# Shaping a minibinder against ribosomal protein uS7

The surface covered by this binder ran along the C-terminal helix of small ribosomal subunit protein uS7 from Lactobacillaceae. It was charged at one end, largely nonpolar in the middle and aromatic toward the tail, with a pair of strands alongside. The 86-residue minibinder met it with its first and third helices.

Target sequence: MPRKGHVQKAEVIPDPMYNSKLVTSLINRLMIDGKRGTASKIIYSAFDLIKEETGNNPVEVFEKAMENVMPVLEVKARRVGGSNYQVPIEVRPDRRTTLALRWIAQYSRSRGEHTMTERLAREIMDAANETGASVKKREDTHKMADANRAFAHYRW

Starting binder: DMTFYELYVFILYQLMGVFILLKAMRRRGGATRRELRRVAAMIRVAEADYRRRRRRADDDDDGEQENLLDGLKEQIALAKRKLRAA

Computed backbone of the complex, before any changes:
């Protein structure tokens, strides 16, 4: 198989409850040891809680949360002549989705609420309202990129 | 109380101030003893902040924090070399 040709990404199958590829991607991110049923139950229960708390469509709340967590810029290390340079780069669209899902899952797990269902629901609702640890991570990621852009102007 | 990323940005801006002053001294063709001592002190503060954060580095991000800190270490070393040449 040629390694230099473009490899098409496997298509994500929409989830059975909301018919959303993004929900399937969240299930895949939360799945542990292939336990899809457990991850699905947590996510669908979190979405029920979001519906109860906000009165809104939970998929739309989740989509807004994803929009608010997706970074546009990040720092990439580049090695030139044995030295590491840190440079800002624009984040590719597929990586924006990957990072946002990673952060929502990661920072949900770090929350203090009793169950994973509550932790995930609260993180998503916070992110949809432009707050919470996942949005903070996005903001800090952008701050690092902007600082490196400014610093590079004065480094000689 | 500061996150890793906030401290990283703070140190980077401290070093930016150092490089601005070093560049001005080079363009002028000289520096006073007082100016050199001031820049040396600024580098020491940045290095102290770097070392404090290095001891607390978290490896949860697949070495991301360590890679960022390595970059800061290299810039501190560069600032010291430029100060010595000033």
């Amino acid at each position: 198989m040629p390694r230099k040709g473009h490899v098409q990404k496997a298509e994500v199958i929409p989830d059975p409850m909301y018919n959303s590829k993004l929900v399937t991607s969240l299930i895949n991110r939360l799945m542990i040891d292939g336990k899809r049923g457990t991850a699905s139950k947590i996510i669908y229960s979190a979405f029920d809680l979001i519906k109860e708390e906000t009165g809104n469509n939970p998929v739309e709340v989740f989509e807004k949360a994803m929009e608010n967590v997706m970074p546009v810029l990040e720092v990439k290390a580049r090695r030139v002549g044995g030295s590491n340079y840190q440079v800002p780069i624009e984040v590719r669209p597929d990586r924006r989705t990957t990072l946002a899902l990673r952060w929502i899952a990661q920072y949900s797990r770090s929350r203090g609420e009793h169950t994973m269902t509550e932790r995930l629901a609260r993180e998503i609702m916070d992110a949809a309202n432009e707050t919470g640890a996942s949005v903070k991570k996005r903001e800090d990621t952008h701050k690092m990129a902007d600082a490196n852009r400014a610093f590079a102007h004065y480094r000689w | 109380d500061m996150t890793f990323y906030e401290l990283y940005v703070f140190i980077l801006y401290q070093l930016m101030g150092v490089f601005i002053l070093l560049k001005a001294m080079r363009r002028r063709g000289g520096a006073t003893r007082r100016e050199l001592r001031r820049v040396a002190a600024m580098i020491r503060v940045a290095e102290a902040d770097y070392r404090r954060r290095r001891r607390r580095a978290d490896d949860d991000d697949d070495g991301e924090q360590e890679n960022l800190l390595d970059g800061l270490k290299e810039q501190i070393a560069l600032a010291k070399r430029k100060l010595r040449a000033a």

All structures and changes in binding described here were predicted, not measured. At each step a script made replacements in the baseline, meaning the best design so far. Residues belong to the binder unless marked as the target's.

## The aromatic tail

Step 1. With Met16Ser/Leu22Phe/Arg26Met, the predicted association with the target seemed to deteriorate. Met16 had rested against target Ala150, Phe151 and Tyr154, whereas serine only grazed the two rings. Phe22 and Met26 both lay against target Trp156, but Lys23 lost its contact there, and Asn67 lost a backbone hydrogen bond to target Gln86. Reduced nonpolar coverage was a plausible cause, and the starting design remained the baseline.

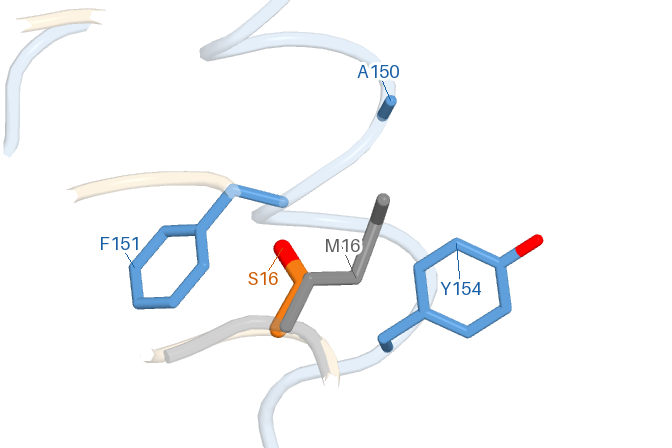
Met16Ser is shown with target Ala150, Phe151 and Tyr154, the old side chain in gray, the new in orange and the target residues in blue. In every panel, a dashed line is a polar contact in that particular model; the text counts only contacts that most of the models share.

Step 2. With Phe19Tyr/Ile20Leu, the binder was predicted to grip the target far worse. Phe19 had contacted target Phe151, and Ile20 target Tyr154. The variant could not be placed reliably, so its contacts were unknown. An added hydroxyl or a shifted branch may have fitted poorly among these rings.

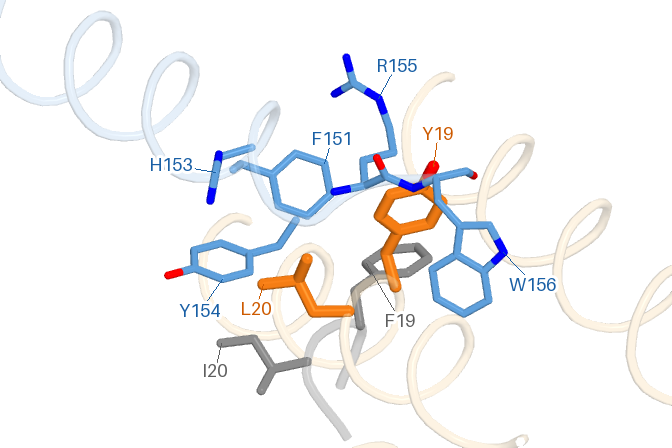
Phe19Tyr/Ile20Leu is laid onto the baseline pose beside target Phe151, His153, Tyr154, Arg155 and Trp156.

## The central helix face and neighboring strands

Step 3. The computed outcome for Tyr8Phe/Glu64Tyr, compared with the baseline, was a large loss. Phe8 still touched target Met144 but lacked the hydroxyl that had bonded to target Asn148. Tyr64 exchanged a salt bridge with target Lys137 for packing and a backbone hydrogen bond at target Val75. The new contacts apparently did not repay the polar links surrendered.

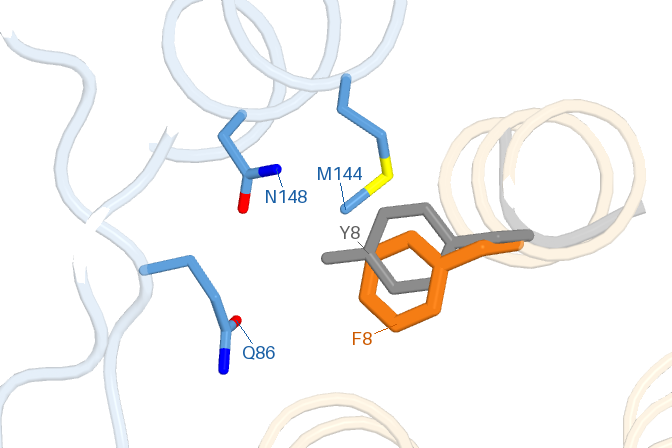
Tyr8Phe is shown with target Gln86, Met144 and Asn148.

Step 4. Ile20Ala/Glu74Leu pushed predicted binding downward. Ala20 still reached target Tyr154, which Phe19 now touched too. Glu74 had lain against target Asn84 and hydrogen-bonded to its backbone, whereas leucine, with no polar side-chain group, only brushed it. That lost bond was a likely contributor, though its effect was not isolated.

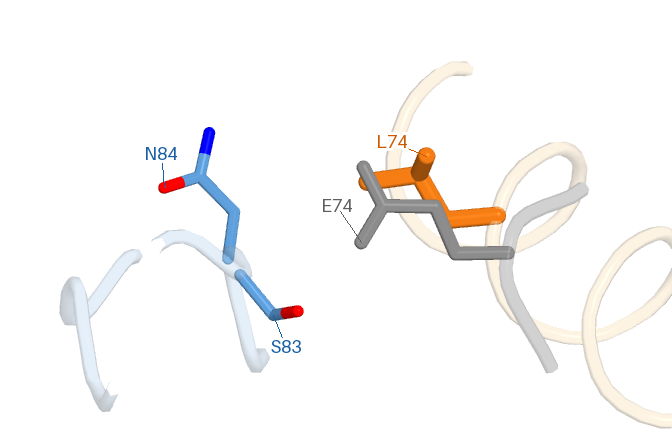
Glu74Leu is shown with target Ser83 and Asn84.

Step 5. With Leu12Ala/Tyr13Lys/Leu68Val, the modelled association seemed to deteriorate sharply, and no dependable complex emerged. Leu12 had covered target Ala147, Asn148 and Phe151, Tyr13 had met target Ala147, and Leu68 had spanned target Val75 and Met144. Shortening both leucines while adding a charge probably undermined this nonpolar center.

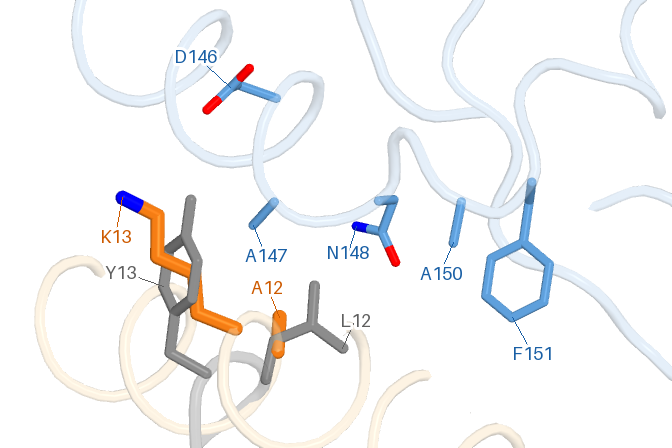
Leu12Ala/Tyr13Lys is shown with target Asp146, Ala147, Asn148, Ala150 and Phe151.

Step 6. With Gly71Gln/Glu74Asp, the binder was expected to grip far worse. Gly71 had only skimmed target Gln86, while Glu74 had bonded to the backbone of target Asn84. The variant's placement was too uncertain for contacts to explain the loss.

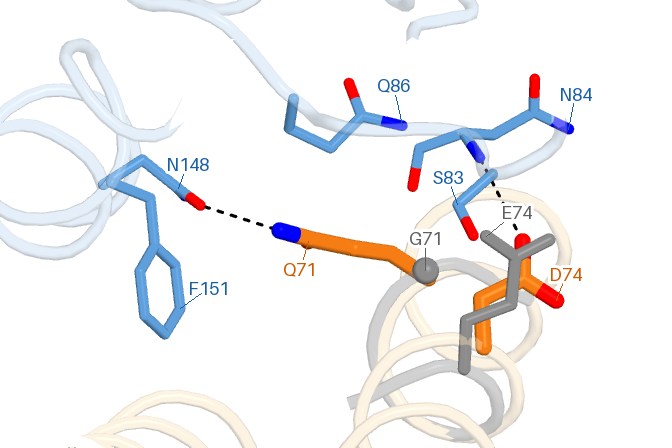
Gly71Gln/Glu74Asp is shown with target Ser83, Asn84, Gln86, Asn148 and Phe151.

Step 7. Against the baseline, the predicted outcome for Asp58Gln/Asp70Ala/Gly71Gln was a gain. Where glycine had offered no side chain, Gln71 lay along target Gln86 and hydrogen-bonded to target Asn148, linking strand and helix. Ala70 lightly touched target Asn84, and position 58 stayed out of steady contact.

The new bridge was an attractive explanation, but Gln71 had also been present in the preceding loss, so its surroundings, including the removal of two negative charges, may have mattered. All three replacements entered the baseline.

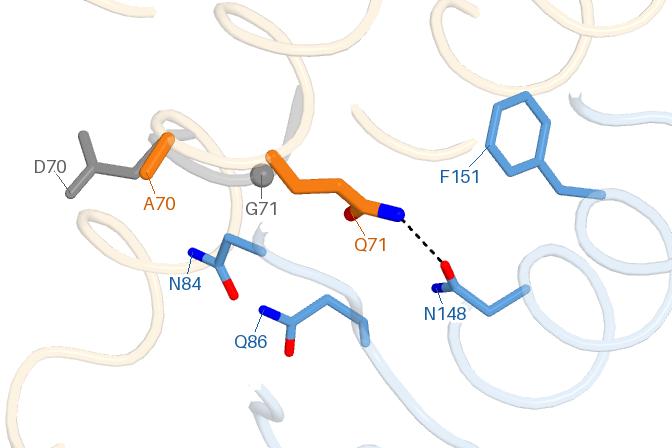
Asp70Ala/Gly71Gln is shown with target Asn84, Gln86, Asn148 and Phe151.

## The loops near the charged end

Step 8. Thr3Asn/Asp59Pro/Asp61Glu drove computed binding steeply downward. Thr3 had hydrogen-bonded to target Asp140, while neither aspartate had a steady partner on the target. Proline might have distorted its loop, but without a trustworthy complex the cause remained open.

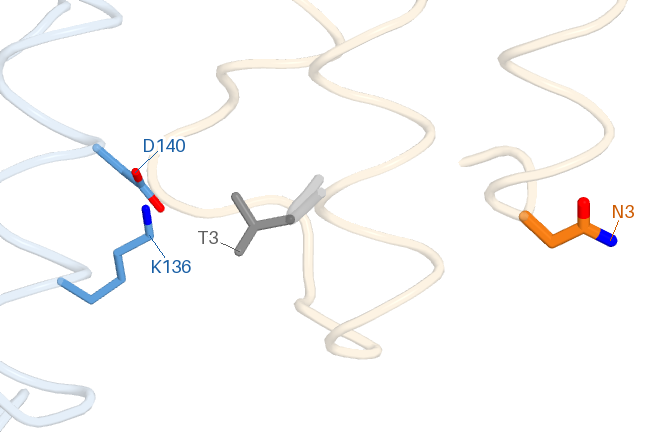
Thr3Asn is laid onto the baseline pose near target Lys136 and Asp140.

## The nonpolar patches and their polar borders

Step 9. With Phe19Trp/Lys23Val/Leu68Asn, the predicted association seemed to weaken greatly, leaving no reliable arrangement. Phe19 had touched target Phe151 and Trp156, Lys23 had leaned on that same tryptophan, and Leu68 had met target Gln86 and Met144. A bulkier ring could have crowded the tail, and an amide was probably a poor partner for methionine.

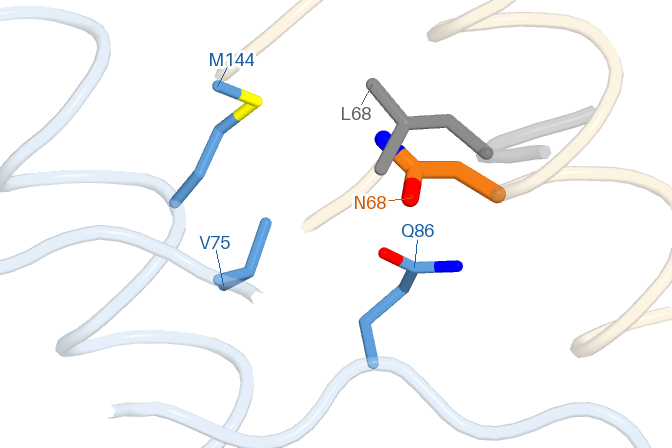
Leu68Asn is overlaid on the baseline pose with target Val75, Gln86 and Met144.

Step 10. With Leu15Phe/Leu22Phe/Arg26Pro, the modelled grip was far worse, and the binder's position became uncertain. Leu22 and Arg26 had both contacted target Trp156, while Leu15 had only grazed target Phe151. Proline lacks the backbone hydrogen that a helix uses for bonding, making it a natural suspect, although the added rings could also have contributed.

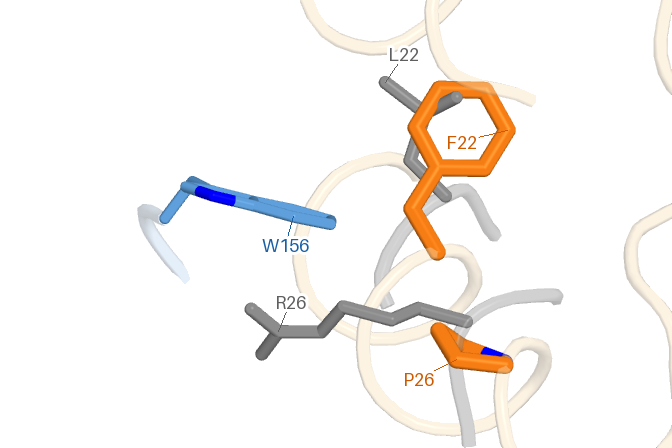
Leu22Phe/Arg26Pro is laid onto the baseline pose beside target Trp156.

Step 11. The predicted outcome for Glu6Phe/Asn67Tyr/Lys82Leu, relative to the baseline, was a heavy loss. Glu6 had formed a salt bridge with target Lys136, Asn67 had touched target Ala77 and made a backbone hydrogen bond to target Gln86, and Lys82 had met target Trp156. No credible complex was obtained, but phenylalanine could not have kept the salt bridge, and tyrosine may have crowded the strands.

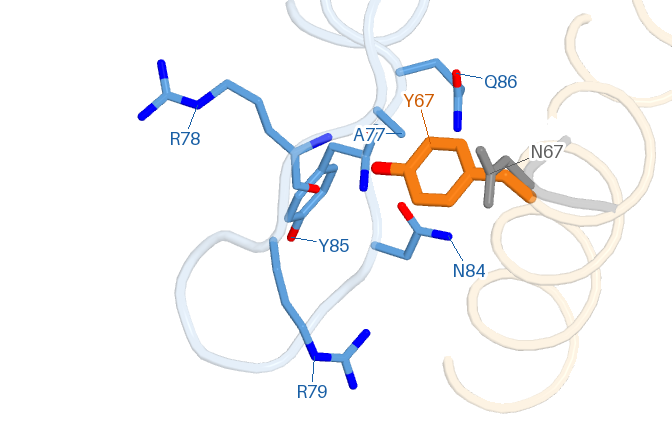
Asn67Tyr is overlaid on the baseline pose near target Ala77, Arg78, Arg79, Asn84, Tyr85 and Gln86.

Step 12. Phe19Asn/Leu68Asp pushed expected binding far downward, with no well-defined binding mode. Target Phe151 and Trp156 were offered a small amide in place of a ring, and target Gln86 and Met144 a carboxylate in place of leucine. Burying such groups costs them their hydration, which probably weighed against this variant.

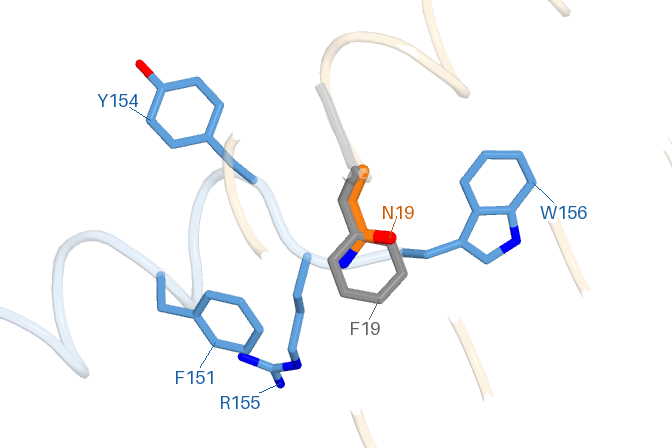
Phe19Asn is laid onto the baseline pose with target Phe151, Tyr154, Arg155 and Trp156.

Step 13. With Tyr8Arg/Asp61Asn/Leu68Val, the computed association seemed to deteriorate severely, and new contacts could not be assigned. Tyr8 and Leu68 had both covered target Met144, with Tyr8 also bonding to target Asn148, while Asp61 had no steady contact. Every replacement of Leu68 had now accompanied a large loss, suggesting that its size and nonpolar character mattered, though it was never changed alone.

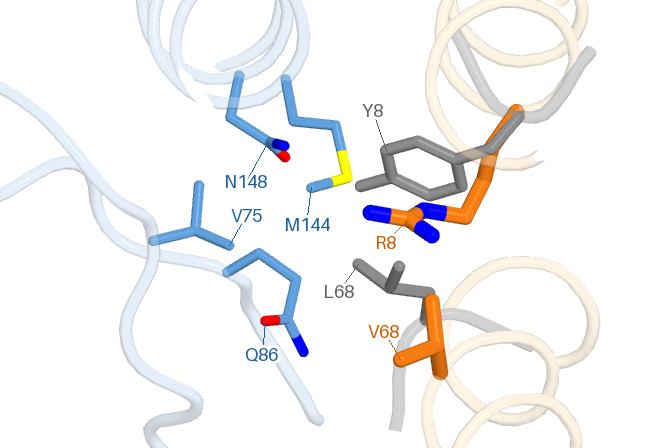
Tyr8Arg/Leu68Val is overlaid on the baseline pose with target Val75, Gln86, Met144 and Asn148.

Step 14. With Tyr13Phe/Arg26Lys/Glu64Asp, the binder was predicted to grip far worse and found no convincing position. Tyr13 had touched target Ala147, Arg26 had touched target Trp156, and Glu64 had paired with target Lys137. Each replacement was conservative, yet preserving chemical class does not preserve reach: aspartate may have been too short for the salt bridge.

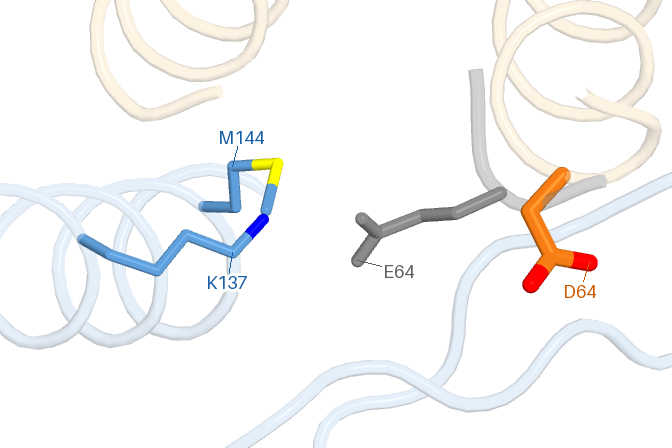
Glu64Asp is laid onto the baseline pose near target Lys137 and Met144.

## The strand edge

Step 15. Compared with the baseline, the modelled outcome for Asp60Gln/Gln71Asn was a large loss. Position 60 made no steady contact in either form. Asn71, one methylene shorter than glutamine, still touched target Gln86 but no longer bonded to target Asn148, suggesting that the bridge needed the longer side chain. Other losses included the salt bridge from Asp62 to target Arg102 and the backbone hydrogen bond between Asn67 and target Gln86.

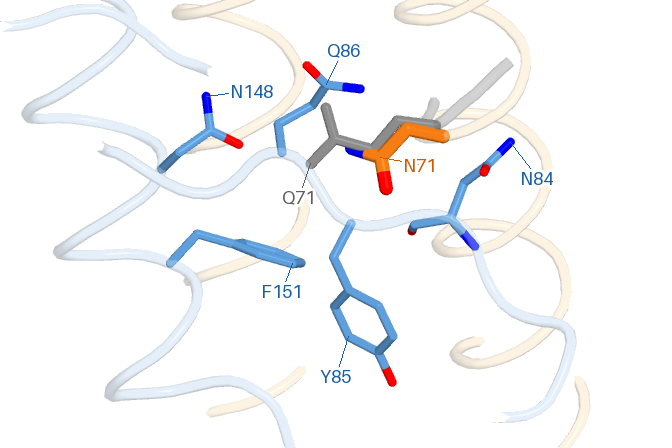
Gln71Asn is shown with target Asn84, Tyr85, Gln86, Asn148 and Phe151.

Step 16. Leu21Ala/Glu74Asp pushed predicted binding upward, and both replacements were carried forward. Position 21 had no steady target contact before or after. Asp74 gave up glutamate's salt bridge with target Arg79, but kept the bond to the backbone of target Asn84 and added a hydrogen bond to its side chain. Ala70 and Gln71 also settled against that asparagine.

The shorter acid may have allowed a closer fit to the strand. Gln71 and Asp74 had fared badly together in step 6, so their value apparently depended on the changes at positions 21, 58 or 70.

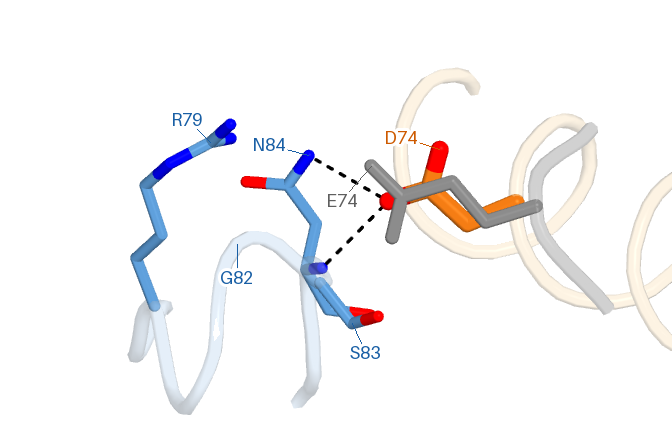
Glu74Asp is shown with target Arg79, Gly82, Ser83 and Asn84.

## The binder's N-terminal edge

Step 17. With Thr3Asn/Arg52Lys/Arg54Ala, the predicted association seemed to improve, and all three replacements were kept. Asn3 hydrogen-bonded to target Asp140 as threonine had, and positions 52 and 54, on the second helix, had no steady target contact in either form. The contacts therefore did not explain the gain. It did suggest that Thr3Asn alone was not responsible for the loss in step 8.

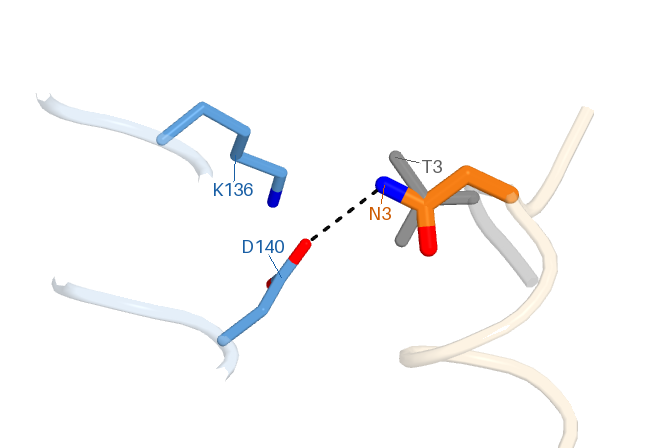
Thr3Asn is shown with target Lys136 and Asp140.

## The whole interface

The best design combined Thr3Asn/Leu21Ala/Arg52Lys/Arg54Ala/Asp58Gln/Asp70Ala/Gly71Gln/Glu74Asp. It was predicted to bind far better than the starting design, and its interface was modelled with confidence.

Final binder: DMNFYELYVFILYQLMGVFIALKAMRRRGGATRRELRRVAAMIRVAEADYRKRARRAQDDDDGEQENLLAQLKDQIALAKRKLRAA

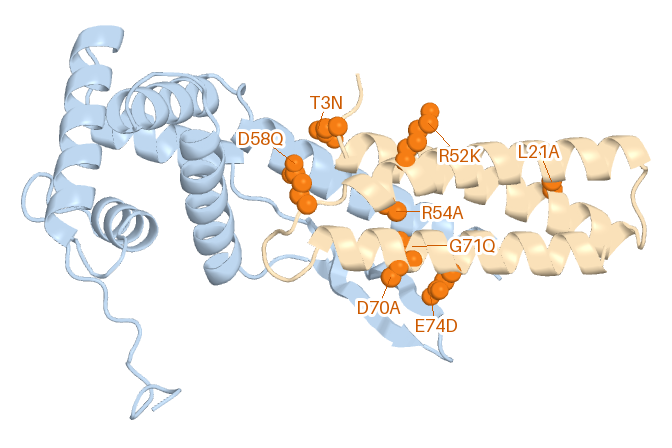
The final complex is shown with the target in pale blue, the binder in pale orange and the side chains that differ from the start as orange spheres.

The predictions favored a continuous nonpolar face: Tyr5, Tyr8, Val9 and Leu68 around target Met144, Leu12 and Tyr13 over target Ala147, and Met16, Phe19, Ile20 and Leu22 among the tail's rings. The long side chains of Lys23, Arg26 and Lys82 added cover for target Trp156.

Around that face, they favored polar groups of suitable reach. Acids at positions 6 and 64 met target Lys136 and Lys137, and those at 61 and 62 met target Arg102. The Tyr8 hydroxyl and Gln71 amide bonded to target Asn148, while Asp74, with a small Ala70 nearby, engaged target Asn84.

They argued against shrinking or charging the nonpolar center, shortening Glu64 or Gln71, removing the polar links, and placing proline in the first helix. Because replacements always came in groups, these preferences were firmer for combinations than for any single residue.